# Editing a minibinder against a DUF4367 domain-containing protein

The binder covers a face of β-strands and neighboring loops on a DUF4367 domain-containing protein from a Candidatus Aenigmatarchaeota archaeon. Aromatic side chains lie across this face, bordered by charged ones. The 94-residue binder meets it mainly with helices 1 and 3.

Target: MYYRINKLCGREDYSVKFNGKIDSKIVNKILEVLKDFEVKSKSSDSIWLQKGDKRIFVFFYGEILFTNFTKDEVTSIVNSIVG

Starting binder: NEEEKIDFKRFIKTFRKAREYLENTSSYEKKKKVLIKLMRKALDKNLAEFFYDLVLFLIFKYLPDDPVAQEIYENYPSDPKKVVEEILKYLESQ

Predicted structure:
Amino acid sequence: MYYRINKLCGREDYSVKFNGKIDSKIVNKILEVLKDFEVKSKSSDSIWLQKGDKRIFVFFYGEILFTNFTKDEVTSIVNSIVG
Amino acid sequence: NEEEKIDFKRFIKTFRKAREYLENTSSYEKKKKVLIKLMRKALDKNLAEFFYDLVLFLIFKYLPDDPVAQEIYENYPSDPKKVVEEILKYLESQ
Repeated sequence: MYYRINKLCGREDYSVKFNGKIDSKIVNKILEVLKDFEVKSKSSDSIWLQKGDKRIFVFFYGEILFTNFTKDEVTSIVNSIVG
Repeated sequence: NEEEKIDFKRFIKTFRKAREYLENTSSYEKKKKVLIKLMRKALDKNLAEFFYDLVLFLIFKYLPDDPVAQEIYENYPSDPKKVVEEILKYLESQ
């Protein structure tokens, strides 16, 4: 699965765009990799995960937003999900 | 916080619809109108601070070459709600 990491303007925030949808299998892997994050809310098309000031928004159409993460942290997490 | 969870479920539907429209629209004026509507909705509801990071994500993804919006962001790097307020004023003044 291909992905691109884009830094959001002027912040420690990143968007990761995948070349396809994030299906239930990938969601389960995300939740396993990020099991130390609290699931703050779920909807039919997205999940909000949080640990302290670090927030992750998983959009099932194929994008993940990371707030208050370094690029190295984002890269490590995404490689654990898809690698 | 339970209020934030309810706000997230409601706002994320609006966010997703706006994003889908923006992805399928090439017109600057139509993008601007959708983003103005989103900013007004977020500010009218006085959402928690991190929701404005979601709004800013869409602004900078779909209006990426606006130097005035970028300057506003640089002036308030730790206050995403203030950035949204100032960008709204700027876009409405056009």

All structures and binding effects here, however plausible, are computed rather than measured. Each step edits the reference, the best design so far.

## F8L

Binder F8, in helix 1, rests against target S41, W48 and F57. F8L probably makes a worse binder and is dropped. The variant cannot be placed reliably on the target, perhaps because leucine lacks a broad ring to cover these aromatics.

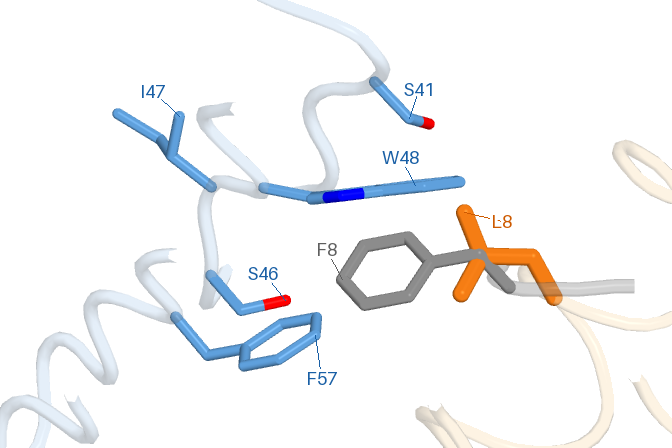
F8L laid onto the earlier pose near target W48 and F57, with the old side chain gray, the new one orange and target residues blue. Throughout, dashed lines are the polar contacts of just the one model drawn; a bond that most other predictions lack is treated as absent in the text.

## R16Y

Binder R16, in helix 1, forms a salt bridge with target D45. With R16Y, binding is predicted to improve, and this becomes the reference. Tyrosine hydrogen-bonds to the target's D45 backbone and contacts D45, S46, F59 and Y61. That wider coverage likely outweighs the lost charge pair.

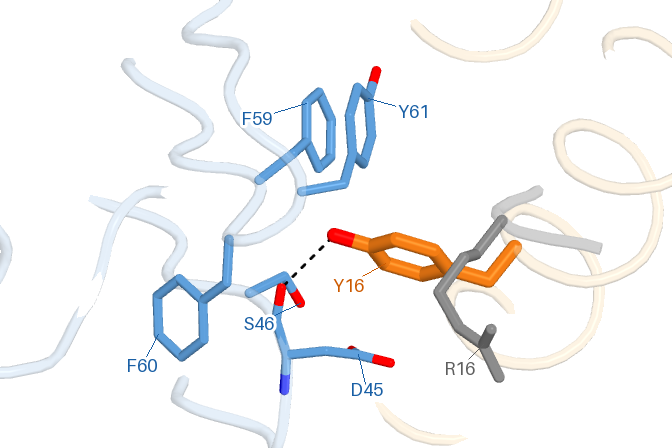
R16Y with target D45, S46, F59 and Y61.

## F8Y

F8Y adds a hydroxyl to the ring beside target S41, W48 and F57. The prediction is that binding barely changes, so F8 stays. Tyrosine keeps those contacts and hydrogen-bonds to target S46, a bond that may only repay the cost of shedding water.

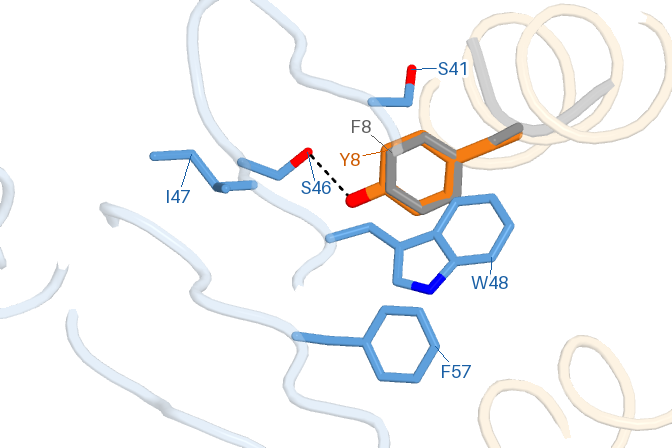
F8Y with target S41, S46, W48 and F57.

## F57V

Binder F57, in helix 3, touches target L8, E63 and L65. The computed effect of F57V is detrimental, and it is discarded. Valine retains target L8 and L65 but loses E63, and is probably too short to fill the space.

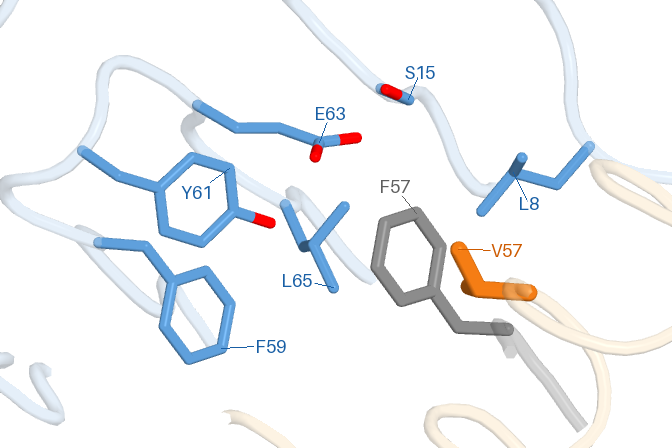
F57V with target L8, E63 and L65.

## F8K

F8K puts a charge where the ring meets target S41, W48 and F57. Predicted affinity falls sharply, and the reference stands. No dependable pose emerges; a flexible, charged chain is presumably a poor partner for this largely nonpolar patch.

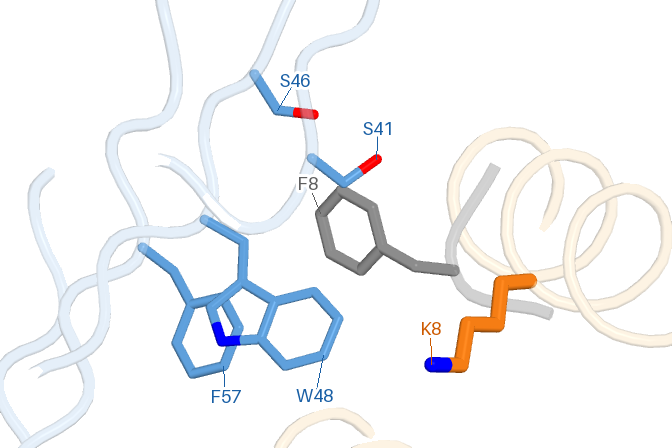
F8K laid onto the earlier pose near target S41, W48 and F57.

## F60N

Binder F60, in helix 3, has no persistent contact in the reference. The F60N variant gains greatly in predicted strength and becomes the reference. Asparagine touches target L8 and hydrogen-bonds to the C9 backbone, suggesting that this loop suits a small polar partner. Elsewhere, binder R19 gains a hydrogen bond to target Y61.

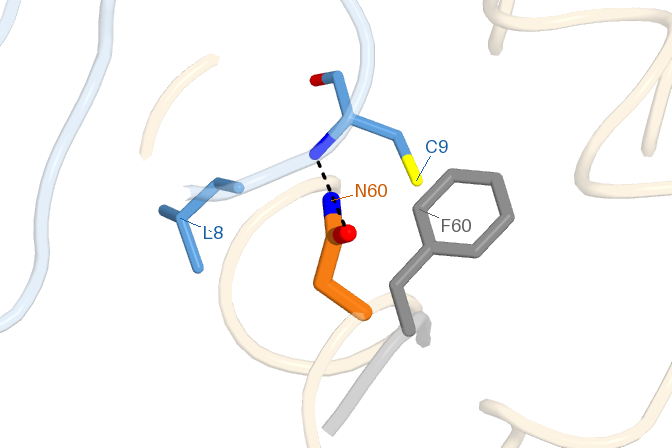
F60N with target L8 and C9.

## D53S

Binder D53, in helix 3, pairs with target R11 and touches T67, though it lies near the like-charged D13. D53S probably weakens binding and is set aside. Serine only grazes target R55 and L65, so losing the salt bridge apparently costs more than relieving the repulsion returns.

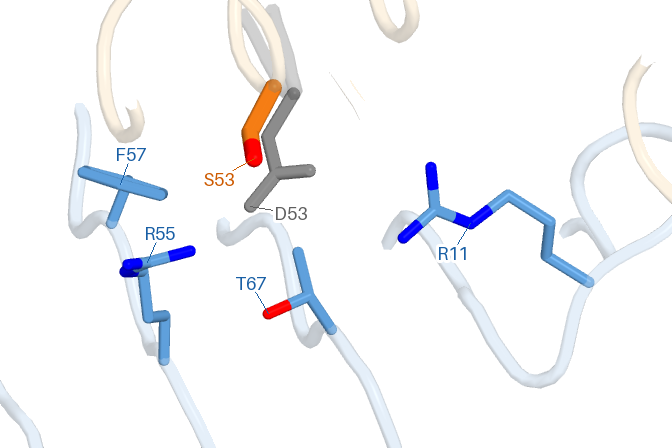
D53S with target R11, R55 and T67.

## I12M/F50P

Binder I12, in helix 1, brushes target S43, S46 and F59, while binder F50, in helix 3, contacts target W48, R55 and F57. With I12M/F50P, binding is expected to improve, and both edits carry forward. Methionine settles against target S43 and F59, while proline keeps W48 and R55. The longer reach of M12 may help, but neither edit can be credited alone.

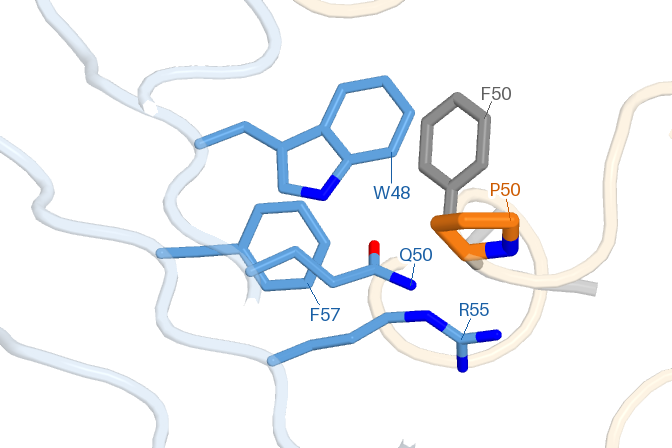
F50P with target W48, R55 and F57.

## D53E/F57I

Binder D53 now bridges to target R11 and R55, and binder F57 contacts target S15, F59, E63 and L65. The models suggest that D53E/F57I weakens binding greatly, so neither is kept. Glutamate preserves the salt bridges and hydrogen-bonds to target T67, while isoleucine reaches only L8 and L65. Losing the ring is a plausible cause, as with F57V, though glutamate may share the blame.

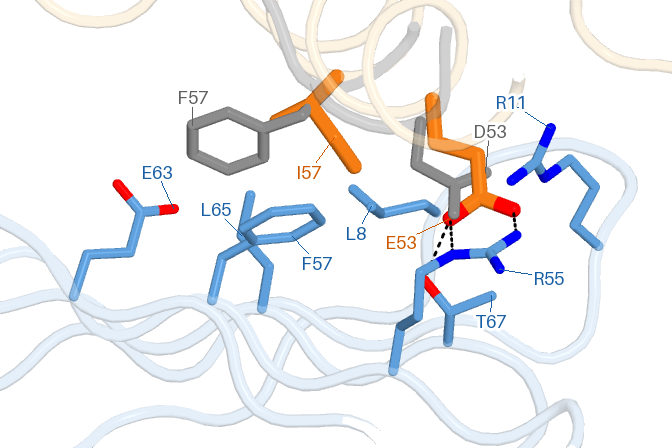
D53E/F57I with target L8, R11, R55, L65 and T67.

## F57Y

F57Y adds a hydroxyl to the ring lying against target S15, F59, E63 and L65. The predicted effect is unfavorable, and phenylalanine stays. Tyrosine hydrogen-bonds to target Y61 and E63 but loses S15. Binder K61 also ends up near the like-charged target K17, as in both earlier variants at this position. The site seems to need phenylalanine's particular fit.

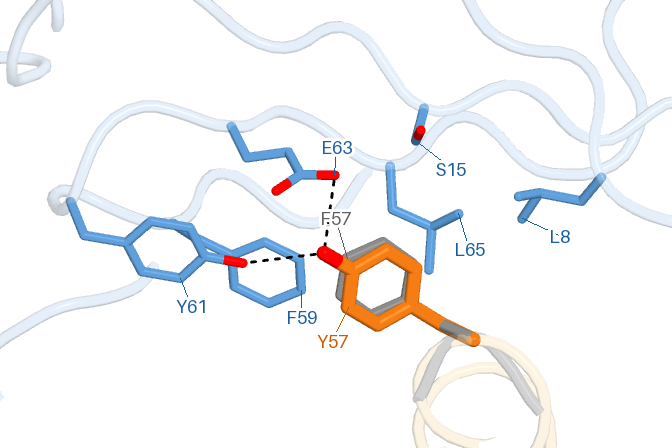
F57Y with target S15, F59, Y61 and E63.

## R19M

Binder R19, in helix 1, leans on target Y61. With R19M, computed affinity holds roughly steady, and the reference is unchanged. Methionine makes the same contact, suggesting that a long side chain serves here with or without charge.

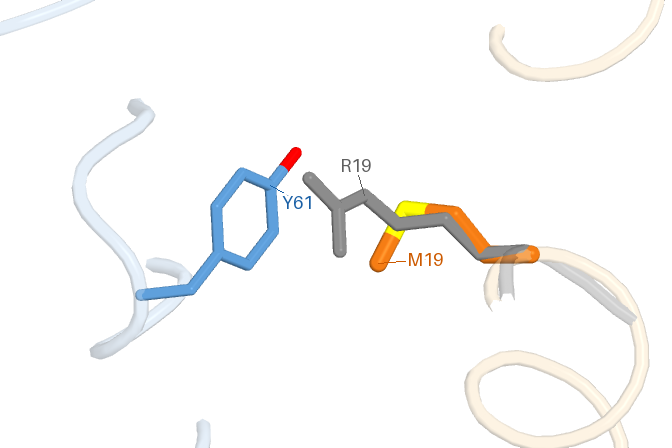
R19M with target Y61.

## F8Q

Binder F8 now touches target K42 as well as S41, W48 and F57. The F8Q variant loses predicted strength against the reference and is dropped. Glutamine finds no lasting partner, and binder E4 and K5 lose contacts too. The ring probably anchors this end of helix 1.

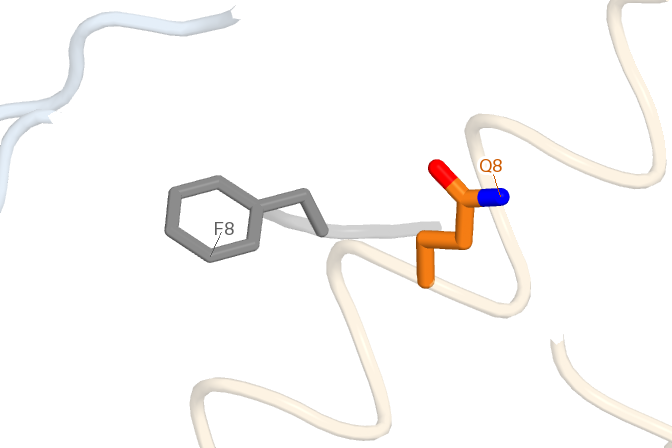
F8Q, with the old binder laid onto the new pose and no target residue close enough to draw.

## L54F

Binder L54, in helix 3, sits against target F57 and F59. L54F probably makes a much worse binder, so leucine stays. The ring touches the same residues, but binder F8 loses target F57, and binder K5 and Q70 also lose contacts. Extra bulk in the center likely disturbs the surrounding fit.

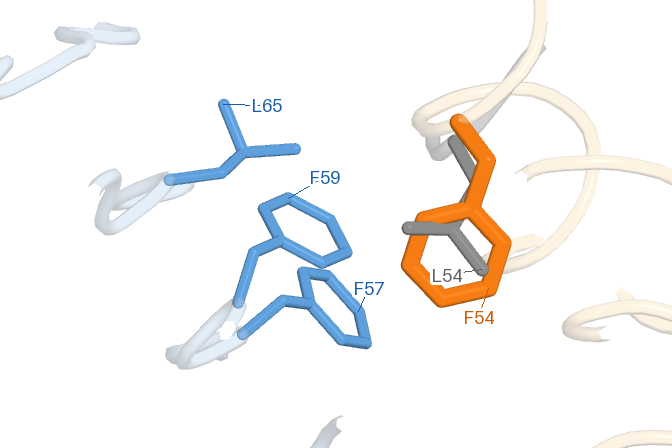
L54F with target F57, F59 and L65.

## K33L

Binder K33, in helix 2, makes no sustained contact with the target. With K33L, binding is expected to stay about the same, and the edit is not adopted. Leucine likewise remains outside the interface, which probably explains the indifference.

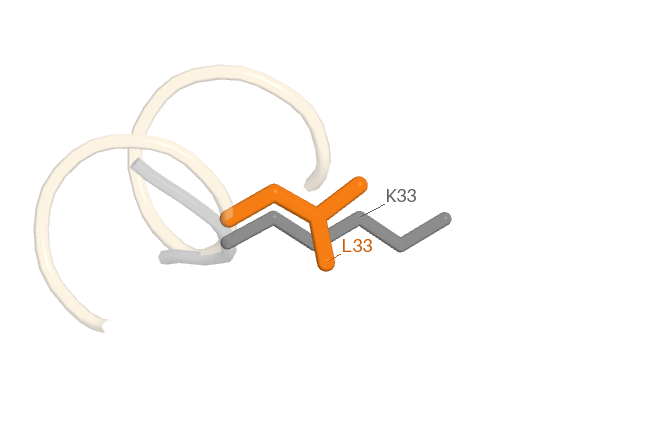
K33L, with no target residue close enough to draw.

## M12F/E49D

Binder M12 contacts target S43 and F59, while E49, in helix 3, skims target R55. The prediction is that M12F/E49D weakens binding severely, and both are discarded. Phenylalanine trades target S43 for S46, aspartate still skims R55, and binder K5 loses its hold on target K40 and S41. The rigid ring may displace helix 1, although the edits are not tested separately.

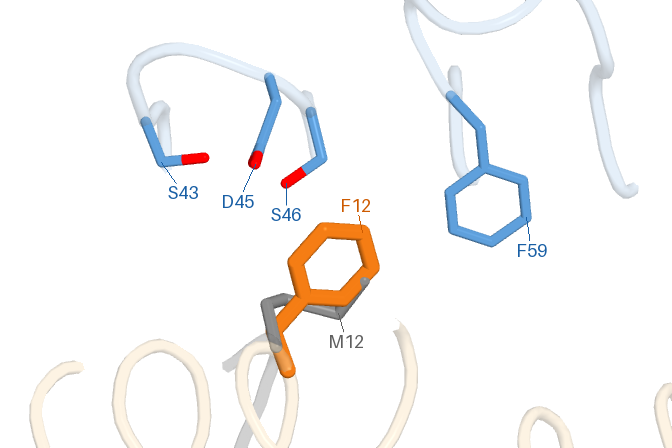
M12F with target S43, S46 and F59.

## N60V/K61N

Binder N60 engages target L8 and the C9 backbone, and its helix 3 neighbor K61 forms a salt bridge with target E63. The modelled effect of N60V/K61N is detrimental, so the reference stands. Valine only brushes target L8, and asparagine only brushes E63. Either the lost hydrogen bond or the lost salt bridge could account for the decline.

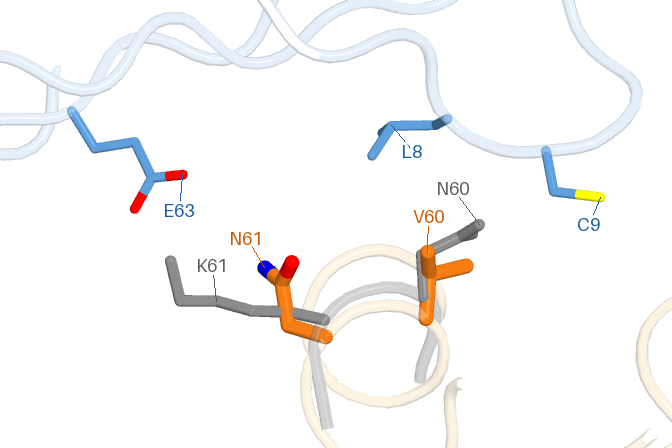
N60V/K61N with target L8, C9 and E63.

## Y52H

Binder Y52, in helix 3, has no regular target partner. With Y52H, predicted affinity falls, and tyrosine stays. Histidine has no partner either, and the small contact shifts elsewhere do not clearly explain the result.

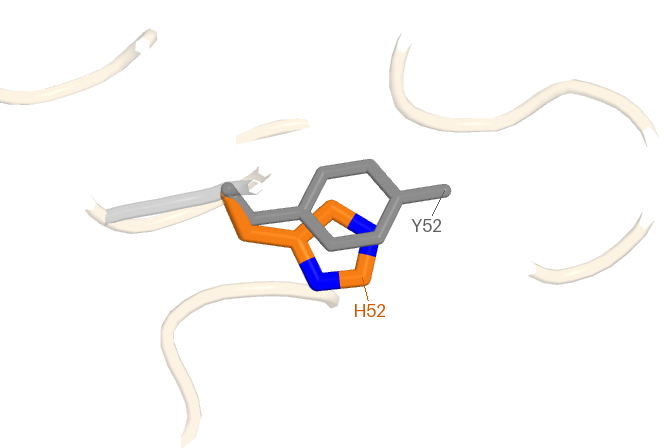
Y52H, with no target residue close enough to draw.

## The final reference

The best design carries I12M/R16Y/F50P/F60N. It is predicted to bind far better than the start, with a confidently modelled interface.

Final binder: NEEEKIDFKRFMKTFYKAREYLENTSSYEKKKKVLIKLMRKALDKNLAEPFYDLVLFLINKYLPDDPVAQEIYENYPSDPKKVVEEILKYLESQ

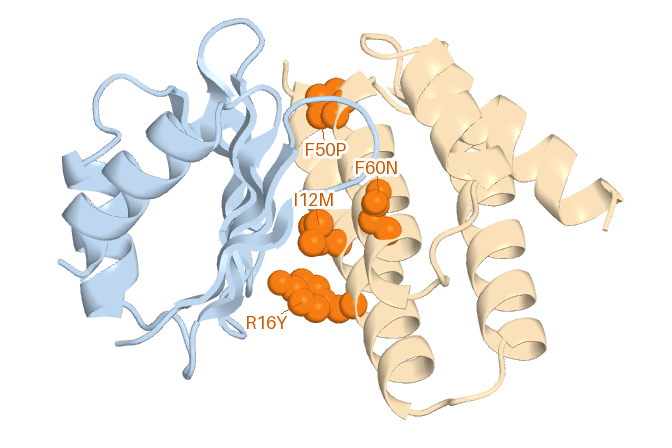
The final complex, with the target pale blue, the binder pale orange and side chains that differ from the start as orange spheres.

## What this target wants

The predictions favor closely fitted nonpolar side chains over target W48, F57 and F59. On the binder, that means phenylalanine or tyrosine at 8, leucine at 54 and phenylalanine at 57, with M12 and P50 favored as a pair.

Around this center, they favor hydrogen bonds to the target's loop backbone, from binder Y16 to D45 and from binder N60 to C9. Binder D53 supplies an acid for target R11 and R55, and binder K61 pairs with target E63, though its separate value is untested. Binder positions 19 and 33 tolerate the nonpolar replacements tried.

The same predictions argue against removing the ring at binder 8 or 57, adding a hydroxyl at 57, enlarging 54 or removing the charge at 53. They also disfavor M12F/E49D and N60V/K61N as pairs, and Y52H despite its lack of direct contact.